Mutating an antibody Fv against an archaeal winged helix-turn-helix regulator

The target was a winged helix-turn-helix transcriptional regulator from Halobacteria, possibly one domain of it.

Target sequence: MPGEAEDNGLSDEELDLYGYVSSSKRRVSVVTALKDNPMTPKQVAESADIRLNHVSNVLSELSDEALVTCINPHRKRGRVYRLTEVGDRVSKKVIQNE

Starting heavy chain (HC) and light chain (LC), each numbered sequentially: VH: EVKLVESGGGLVKLGGSLKLSCAASGFTFSSYGMSWVRQTPEKRLELVAAIIADGSKTYYPDTVKGLFTISRDNAKNTLYLQMSRLKSEDTALYYCTRALEPEDDLGDLAYWGQGTSVTVSS VL: DIVLTQSTSSLSASLGDRVTITCRASQDIFENLSWYQQRPDGTVKLLIYYADNLVSGVPSRFSGSGSGTDYSLTITNLEQEDIATYFCQQTLELIPSTFGGGTKLEIK

Structure prediction before any mutation:
Amino acid sequence: MPGEAEDNGLSDEELDLYGYVSSSKRRVSVVTALKDNPMTPKQVAESADIRLNHVSNVLSELSDEALVTCINPHRKRGRVYRLTEVGDRVSKKVIQNE
Amino acid sequence: EVKLVESGGGLVKLGGSLKLSCAASGFTFSSYGMSWVRQTPEKRLELVAAIIADGSKTYYPDTVKGLFTISRDNAKNTLYLQMSRLKSEDTALYYCTRALEPEDDLGDLAYWGQGTSVTVSS
Amino acid sequence: DIVLTQSTSSLSASLGDRVTITCRASQDIFENLSWYQQRPDGTVKLLIYYADNLVSGVPSRFSGSGSGTDYSLTITNLEQEDIATYFCQQTLELIPSTFGGGTKLEIK
């Protein structure tokens, strides 16, 4: 809503997730990298300028909160991640406030 | 030498049932995921079932979900495909396949049997 | 569903030739692409996995390449035993995991 800071189209649960993501520079960087395309952890690391092991940890954290998901969980390697529908809504708000 | 031998194919009437078997040897059967792939008369390949190494998870495309059941007996080194309510579209050569990587990687299909033919007739 | 298109269904070539078989995906599959050889007697072998990894025991005259949506299998120094139909498979999604329609290679 124009002129209002509160209503962003996010539910109360999604607002909590917004705070969770926003409280970590790494979480912000990872969701920003994923905003347009699914990516491998290596691609996220390059886009976000974060070491690969930190990317892996952040992806695990975001997956635990259902903000990202692995497209090919049946594979041991070459995994690809994308934002969930909730993750997409939350990340758009995060990116707007950067 | 990895060897996969399918059996149990044949002629079956519309609406009938058939159970395919695949005898495996030359590798530790319980360490690998397995899949069934069929080749239609038009030569199209379709994965119709997959199962992880310990048998606890199975996967089916929507075309056969609820009609086909993949199972394995790791003590007998045998993979099975139970097919029910067979349709003309199920006419195909059915291949038993083993995953390339051990454990629960179900992507690449490294070894294929010779196939067993299923013909569904009216 | 991810659709794989092998635009050439049949290809004729001479012994010793270099041939390239293409496979296009309806979306980015992040190199989750495998190549299979089906010989006329029906035997099927995995040649290439993860777009460009050659399976142990497959002759080095086979190679794979590509990224995104566009992938290729190249066979150099074509031999009589290479008479086969070649299929690509996407391994990104399992339900369903989909195959290309095949490219039949014949020797003139």

All structures and binding outcomes here were predicted by computation, and none was measured in an assay.

The first mutant combined HC L106Y and D108F with LC Y50F and L92P. HC L106 had a backbone hydrogen bond with target H74, and HC D108 a salt bridge with target R75. LC Y50 grazed target G78, while LC L92 packed against target I71, N72 and V80. This mutant was predicted to bind far less strongly than the parent sequence, meaning the best design so far, and was dropped. It could not be placed reliably on the target. Losing an acid beside R75 and constraining a contact loop with proline were both plausible causes.

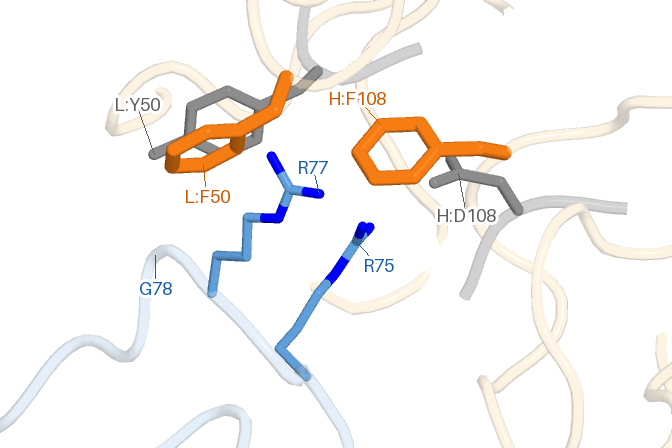
LC Y50F and HC D108F near target R75, R77 and G78, with old side chains gray, new ones orange and target residues blue. Dashes in these pictures mark polar contacts in a single prediction; some don't hold up in repeat predictions, and the text doesn't count them.

Next came HC P102M with LC Y49F, T91S and L94I. The HC P102 backbone hydrogen-bonded to target K76, LC Y49 brushed target R77, LC T91 hydrogen-bonded to target H74 and R75, and LC L94 lay against H74. In the prediction, the set seemed to hurt binding, and it was discarded. The binding geometry was uncertain, leaving no contacts to explain the loss.

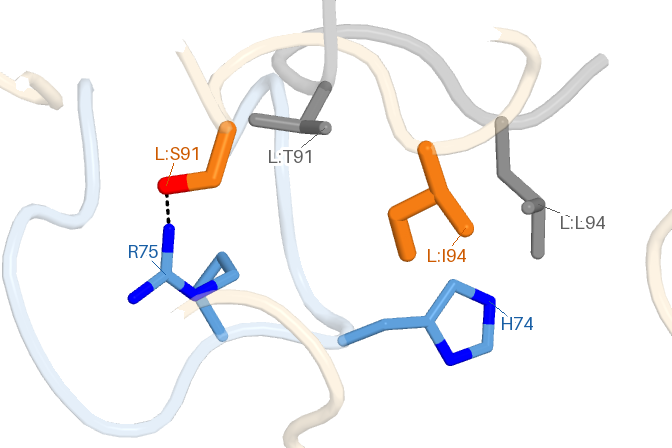
LC T91S and L94I near target H74 and R75.

LC E93F and I95G changed a glutamate that only skimmed target I71 and H74 and an isoleucine with no stable contact. With these mutations, the binder was predicted to grip the target better, and it became the parent sequence. LC F93 packed on I71, and LC N32 gained hydrogen bonds to target R75 and the G78 backbone. An aromatic ring likely suited the nonpolar I71 better than a carboxylate did, though glycine, still out of contact, may have helped the loop settle.

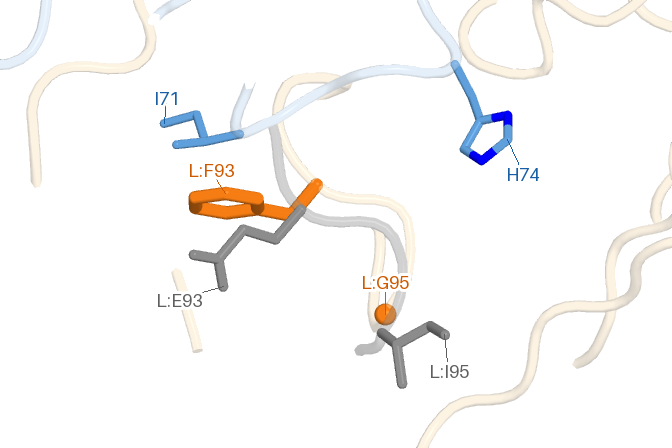
LC E93F and I95G, with target I71 and H74.

HC E101D and P102G followed. HC E101 had bridged to target R77 in the starting design but no longer did so steadily, and the HC P102 backbone bonded to target K76. The mutant gained predicted affinity and was carried forward. HC D101 formed a salt bridge with R77, while G102 only grazed K76. LC Y49 now packed on R77 and LC N32 and Y50 on target G78, although Y50 gave up its contacts with target R75 and its bond to the R77 backbone. A shorter acid on a more flexible loop may have met R77 more easily.

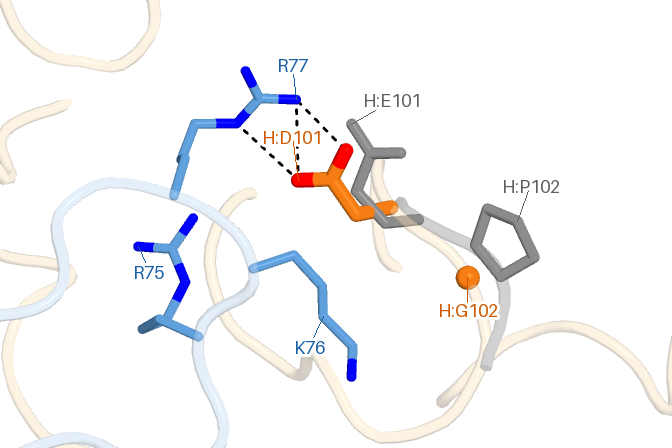
HC E101D and P102G near target R75, K76 and R77.

HC G107R and LC L92N replaced a glycine at the edge of target R75 and a leucine resting on target N72. This mutant was expected to bind much less strongly, and the parent sequence stayed. No dependable complex emerged. An arginine beside R75 could have been repelled, and asparagine removed a nonpolar surface.

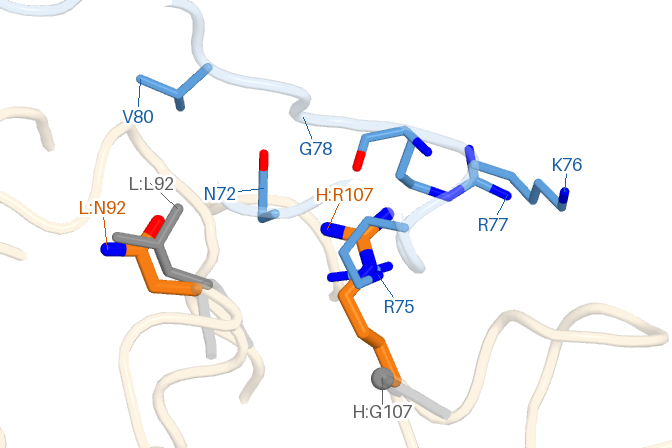
LC L92N and HC G107R laid onto the parent's pose, near target N72, R75, K76 and R77.

HC D101Q was paired with LC L92F, altering the salt bridge to target R77 and the leucine against target N72. The pair seemed to hurt predicted binding badly and was set aside. LC F92 reached target I71, N72 and V80, but HC Q101 held no stable contact, and LC N32 and Y49 lost their hold on target G78 and R77. Wider packing apparently could not make up for the missing charge and shifted neighbors.

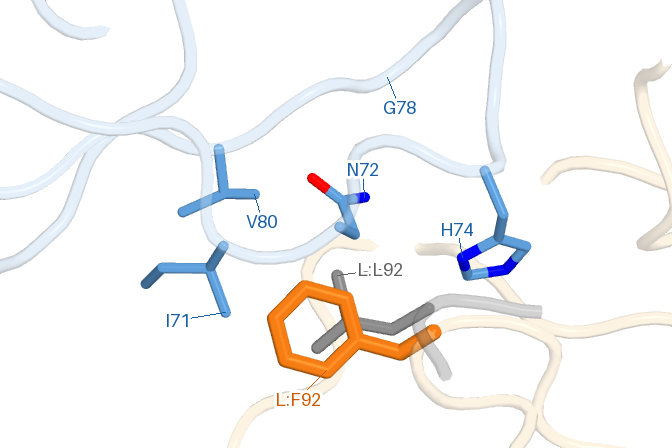
LC L92F among target I71, N72, H74, G78 and V80.

HC A99E and E103G, with LC E31G and S97D, changed four residues that had no lasting target contact. With them, the binder was expected to grip better, and it became the parent sequence. HC G103 just reached target K76, the other three stayed out of contact, and the HC L106 backbone gained a hydrogen bond to target R75. The contacts explained little, so the benefit may have come through loop shape or charge placement.

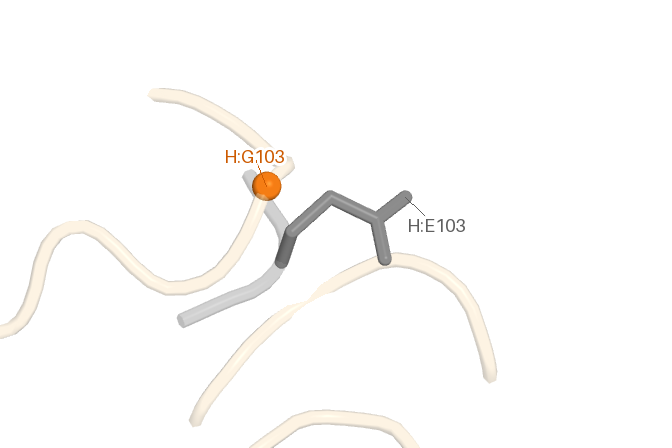
HC E103G, with the earlier binder laid onto the new pose and no target residue close enough to draw.

LC Y49I and L92I replaced a tyrosine packed on target R77 and a leucine packed on target N72 and V80. The mutant lost predicted affinity and was not kept. LC I49 only brushed R77, LC I92 retained N72 but not V80, and HC D105 lost its bond to the R77 backbone. Being nonpolar was apparently not enough without the right reach and shape.

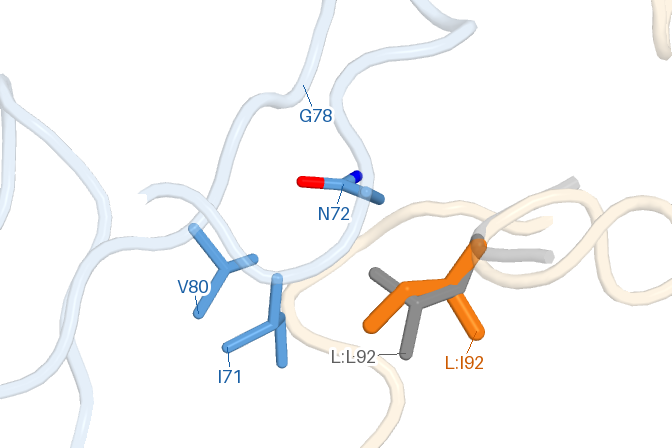
LC L92I near target I71, N72, G78 and V80.

HC Y59T and LC F93I removed two rings, one skimming target H74 and the other lying against target I71 and N72. This mutant was computed to bind far less strongly and was dropped. HC T59 made no stable contact, and LC I93 packed only on I71. The smaller side chains likely covered too little of this patch.

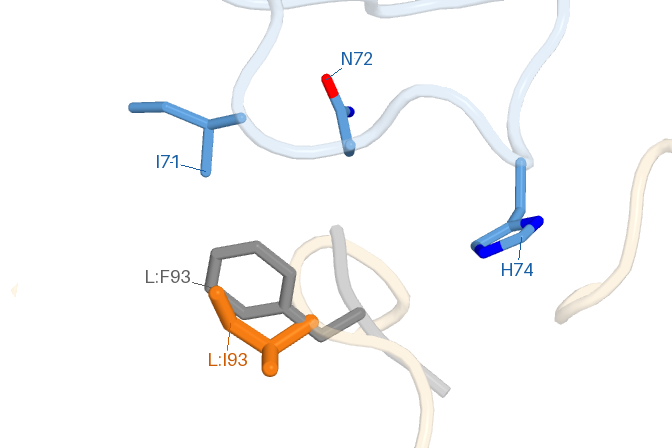
LC F93I near target I71, N72 and H74.

LC F30M and L92Q altered two residues that shared target V80, with F30 also covering target P38 and L92 target N72. The pair seemed very damaging to modelled binding and was discarded. Its position on the target was unresolved. Two flexible side chains, one polar, may have made a poor cover for V80.

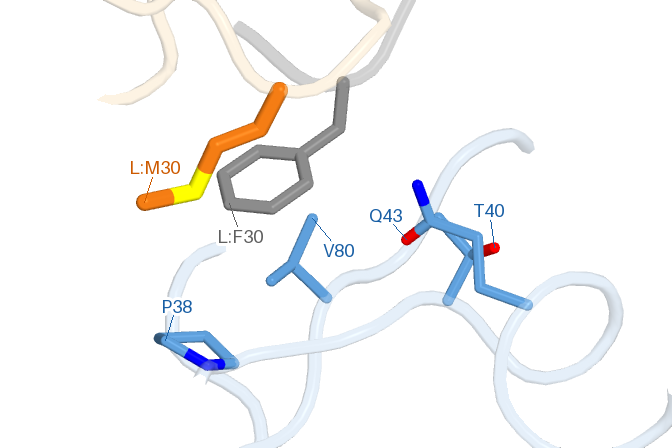
LC F30M near target P38, T40, Q43 and V80.

HC D108E came with LC F30V, Y50G and F93I. HC D108 bridged to target R75, and the three LC rings packed on target P38 and V80, R77 and G78, and I71 and N72, respectively. With these mutations, the computed grip was far worse, and the parent sequence stood. HC E108 kept the salt bridge, but LC V30 traded P38 for target M39, LC G50 lost contact, and LC I93 merely grazed target H74. The loss of aromatic packing was the likelier cause.

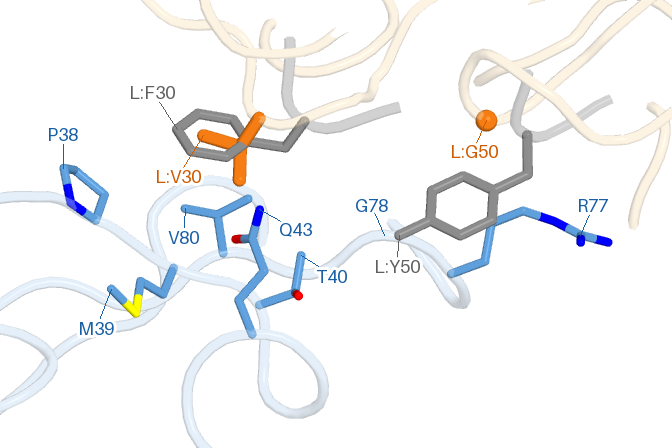
LC F30V and Y50G near target P38, M39, R77, G78 and V80.

HC D101N and D105P were combined with LC Y50H and L92K. HC D101 bridged to target R77, while HC D105 bridged to target R75 and bonded to the backbone of target K76 and R77. LC Y50 packed on R77 and target G78, and LC L92 on target N72 and V80. The mutant lost much of its predicted affinity and was dropped. No reliable complex was obtained. Removing two acids and adding a lysine probably suited this basic loop poorly.

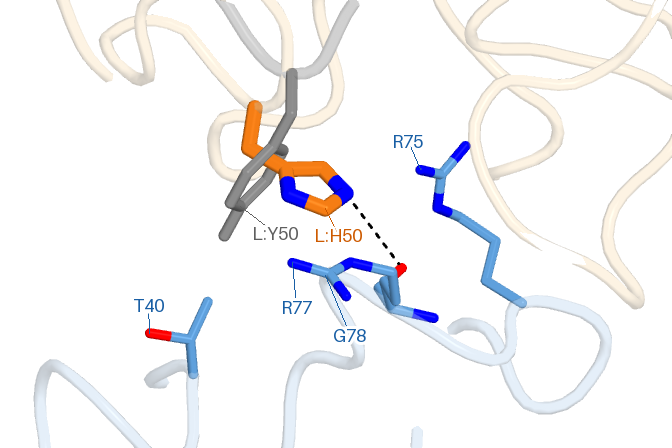
LC Y50H near target T40, R75, R77 and G78.

HC D108S and LC F93Y changed an acid paired with target R75 and the ring against target I71 and N72. This mutant was predicted to bind much less strongly and was not retained. HC S108 offered R75 only a hydrogen bond, and LC Y93 kept only I71. New hydrogen bonds elsewhere apparently did not offset the lost charge and packing.

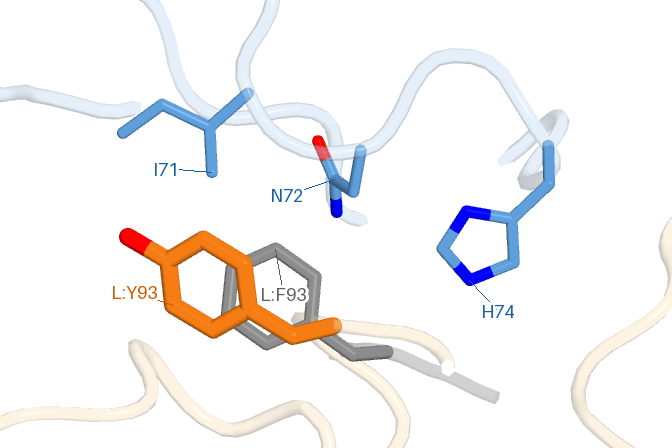
LC F93Y beside target I71, N72 and H74.

HC G103F and LC N32L replaced a glycine brushing target K76 and an asparagine that packed on target G78 and bonded to its backbone. The mutations seemed to hurt predicted binding and were left behind. HC F103 added no real contact. LC L32 still packed on G78 but could not make the hydrogen bond, and LC Y49 and Y50 lost packing, suggesting that the amide had helped align this region.

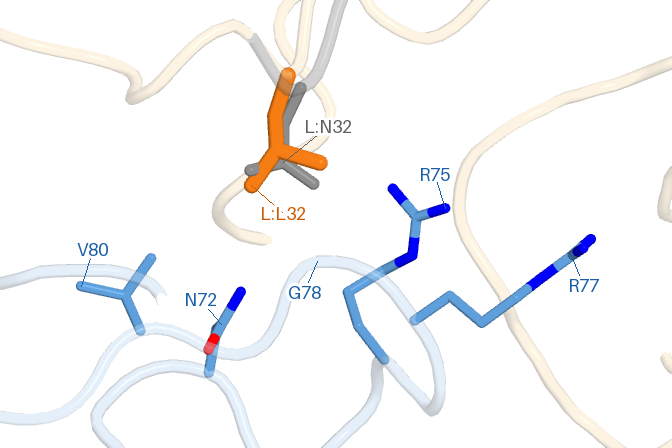
LC N32L near target N72, R75, R77 and G78.

HC K57E and G103D were tried with LC G31E and F93Q. HC K57 and LC G31 had no stable contacts, HC G103 skimmed target K76, and LC F93 packed on target I71 and N72. With this set, the binder was predicted to grip far worse, and it was dropped. HC D103 gained a salt bridge to target R77, but LC Q93 lost contact and neither glutamate found a partner. Extra negative charge seemed no substitute for the ring.

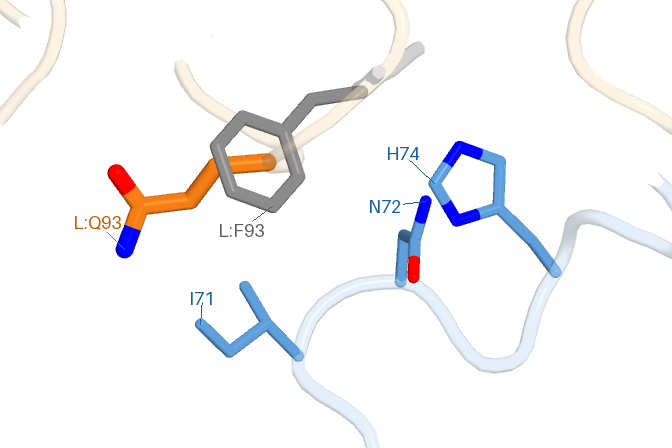
LC F93Q near target I71, N72 and H74.

LC L92R and L94Y enlarged two leucines, the first against target N72 and V80 and the second against target H74. The mutant lost a great deal of predicted affinity and was discarded. It had no well-defined placement. Crowding, or a positive charge near the basic target loop, could have been responsible.

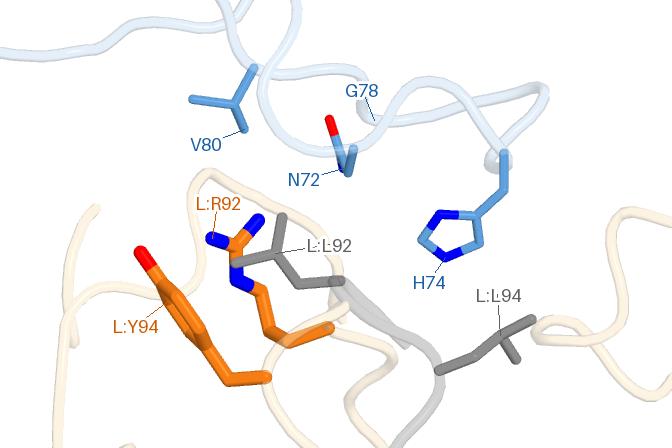
LC L92R and L94Y near target N72, H74, G78 and V80.

LC Y50R and L94T replaced the tyrosine on target R77 and G78 and the leucine on target H74. This mutant was predicted to bind less strongly, so the parent sequence remained. LC T94 still touched H74, and LC R50 packed on R77 but brought its charge close to both R77 and target R75. LC Y49 also lost its packing on R77. Repulsion was a likely contributor.

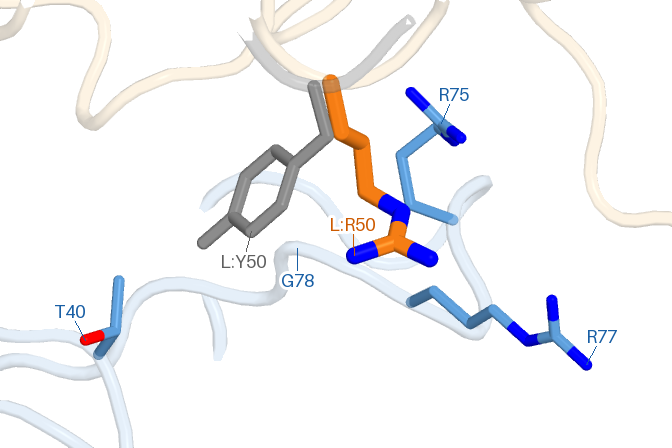
LC Y50R near target T40, R75, R77 and G78.

HC A53I was combined with LC G31E, F93E and G95P. Of the old residues, only LC F93 had steady contacts, with target I71 and N72. The set seemed to hurt modelled binding severely and was dropped. LC E93 only grazed I71 and target H74, and LC N32 let go of target G78, despite new contacts with H74 elsewhere. This largely undid the changes seen with E93F and I95G, consistent with a role for the ring, the glycine or both.

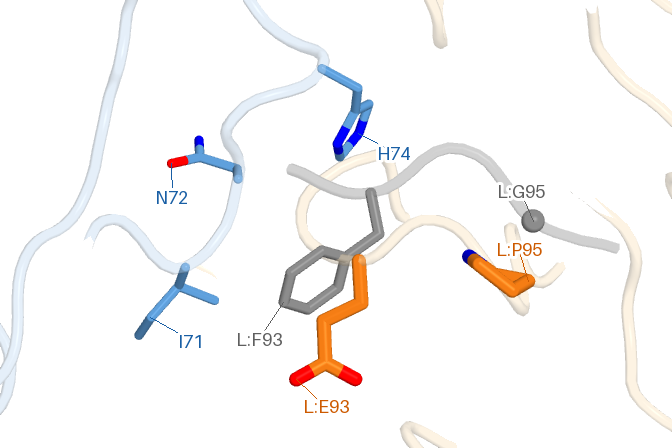
LC F93E and G95P, with target I71, N72 and H74.

The best design carried HC A99E, E101D, P102G and E103G and LC E31G, E93F, I95G and S97D. It was predicted to bind far better than the starting design, with a confidently modelled interface.

Final sequence: VH: EVKLVESGGGLVKLGGSLKLSCAASGFTFSSYGMSWVRQTPEKRLELVAAIIADGSKTYYPDTVKGLFTISRDNAKNTLYLQMSRLKSEDTALYYCTRELDGGDDLGDLAYWGQGTSVTVSS VL: DIVLTQSTSSLSASLGDRVTITCRASQDIFGNLSWYQQRPDGTVKLLIYYADNLVSGVPSRFSGSGSGTDYSLTITNLEQEDIATYFCQQTLFLGPDTFGGGTKLEIK

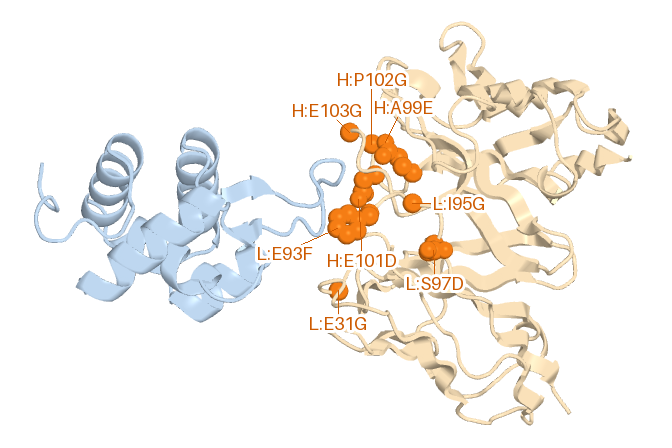
The final complex, with the target pale blue, the binder pale orange and side chains that differ from the start as orange spheres.

Overall, the predictions favored acids facing the target's basic R75–K76–R77 loop: HC D101 for R77, and HC D105 and D108 for R75, with D105 also bonding to the loop's backbone. Around these, they favored the polar LC T91 at target R75, the LC N32 amide at the target G78 backbone, and tyrosines at LC 49 and 50 against R77. The neighboring surface suited nonpolar side chains of particular shapes: LC F30 on target P38 and V80, LC L92 on N72 and V80, LC F93 on I71 and N72, and LC L94 on H74. Every mutant that replaced LC L92 or F93 fared worse, although no mutation was tested alone. The predictions disfavored neutralizing the contacting acids, adding positive charge near the target's arginines, and exchanging the packing rings for smaller or polar side chains.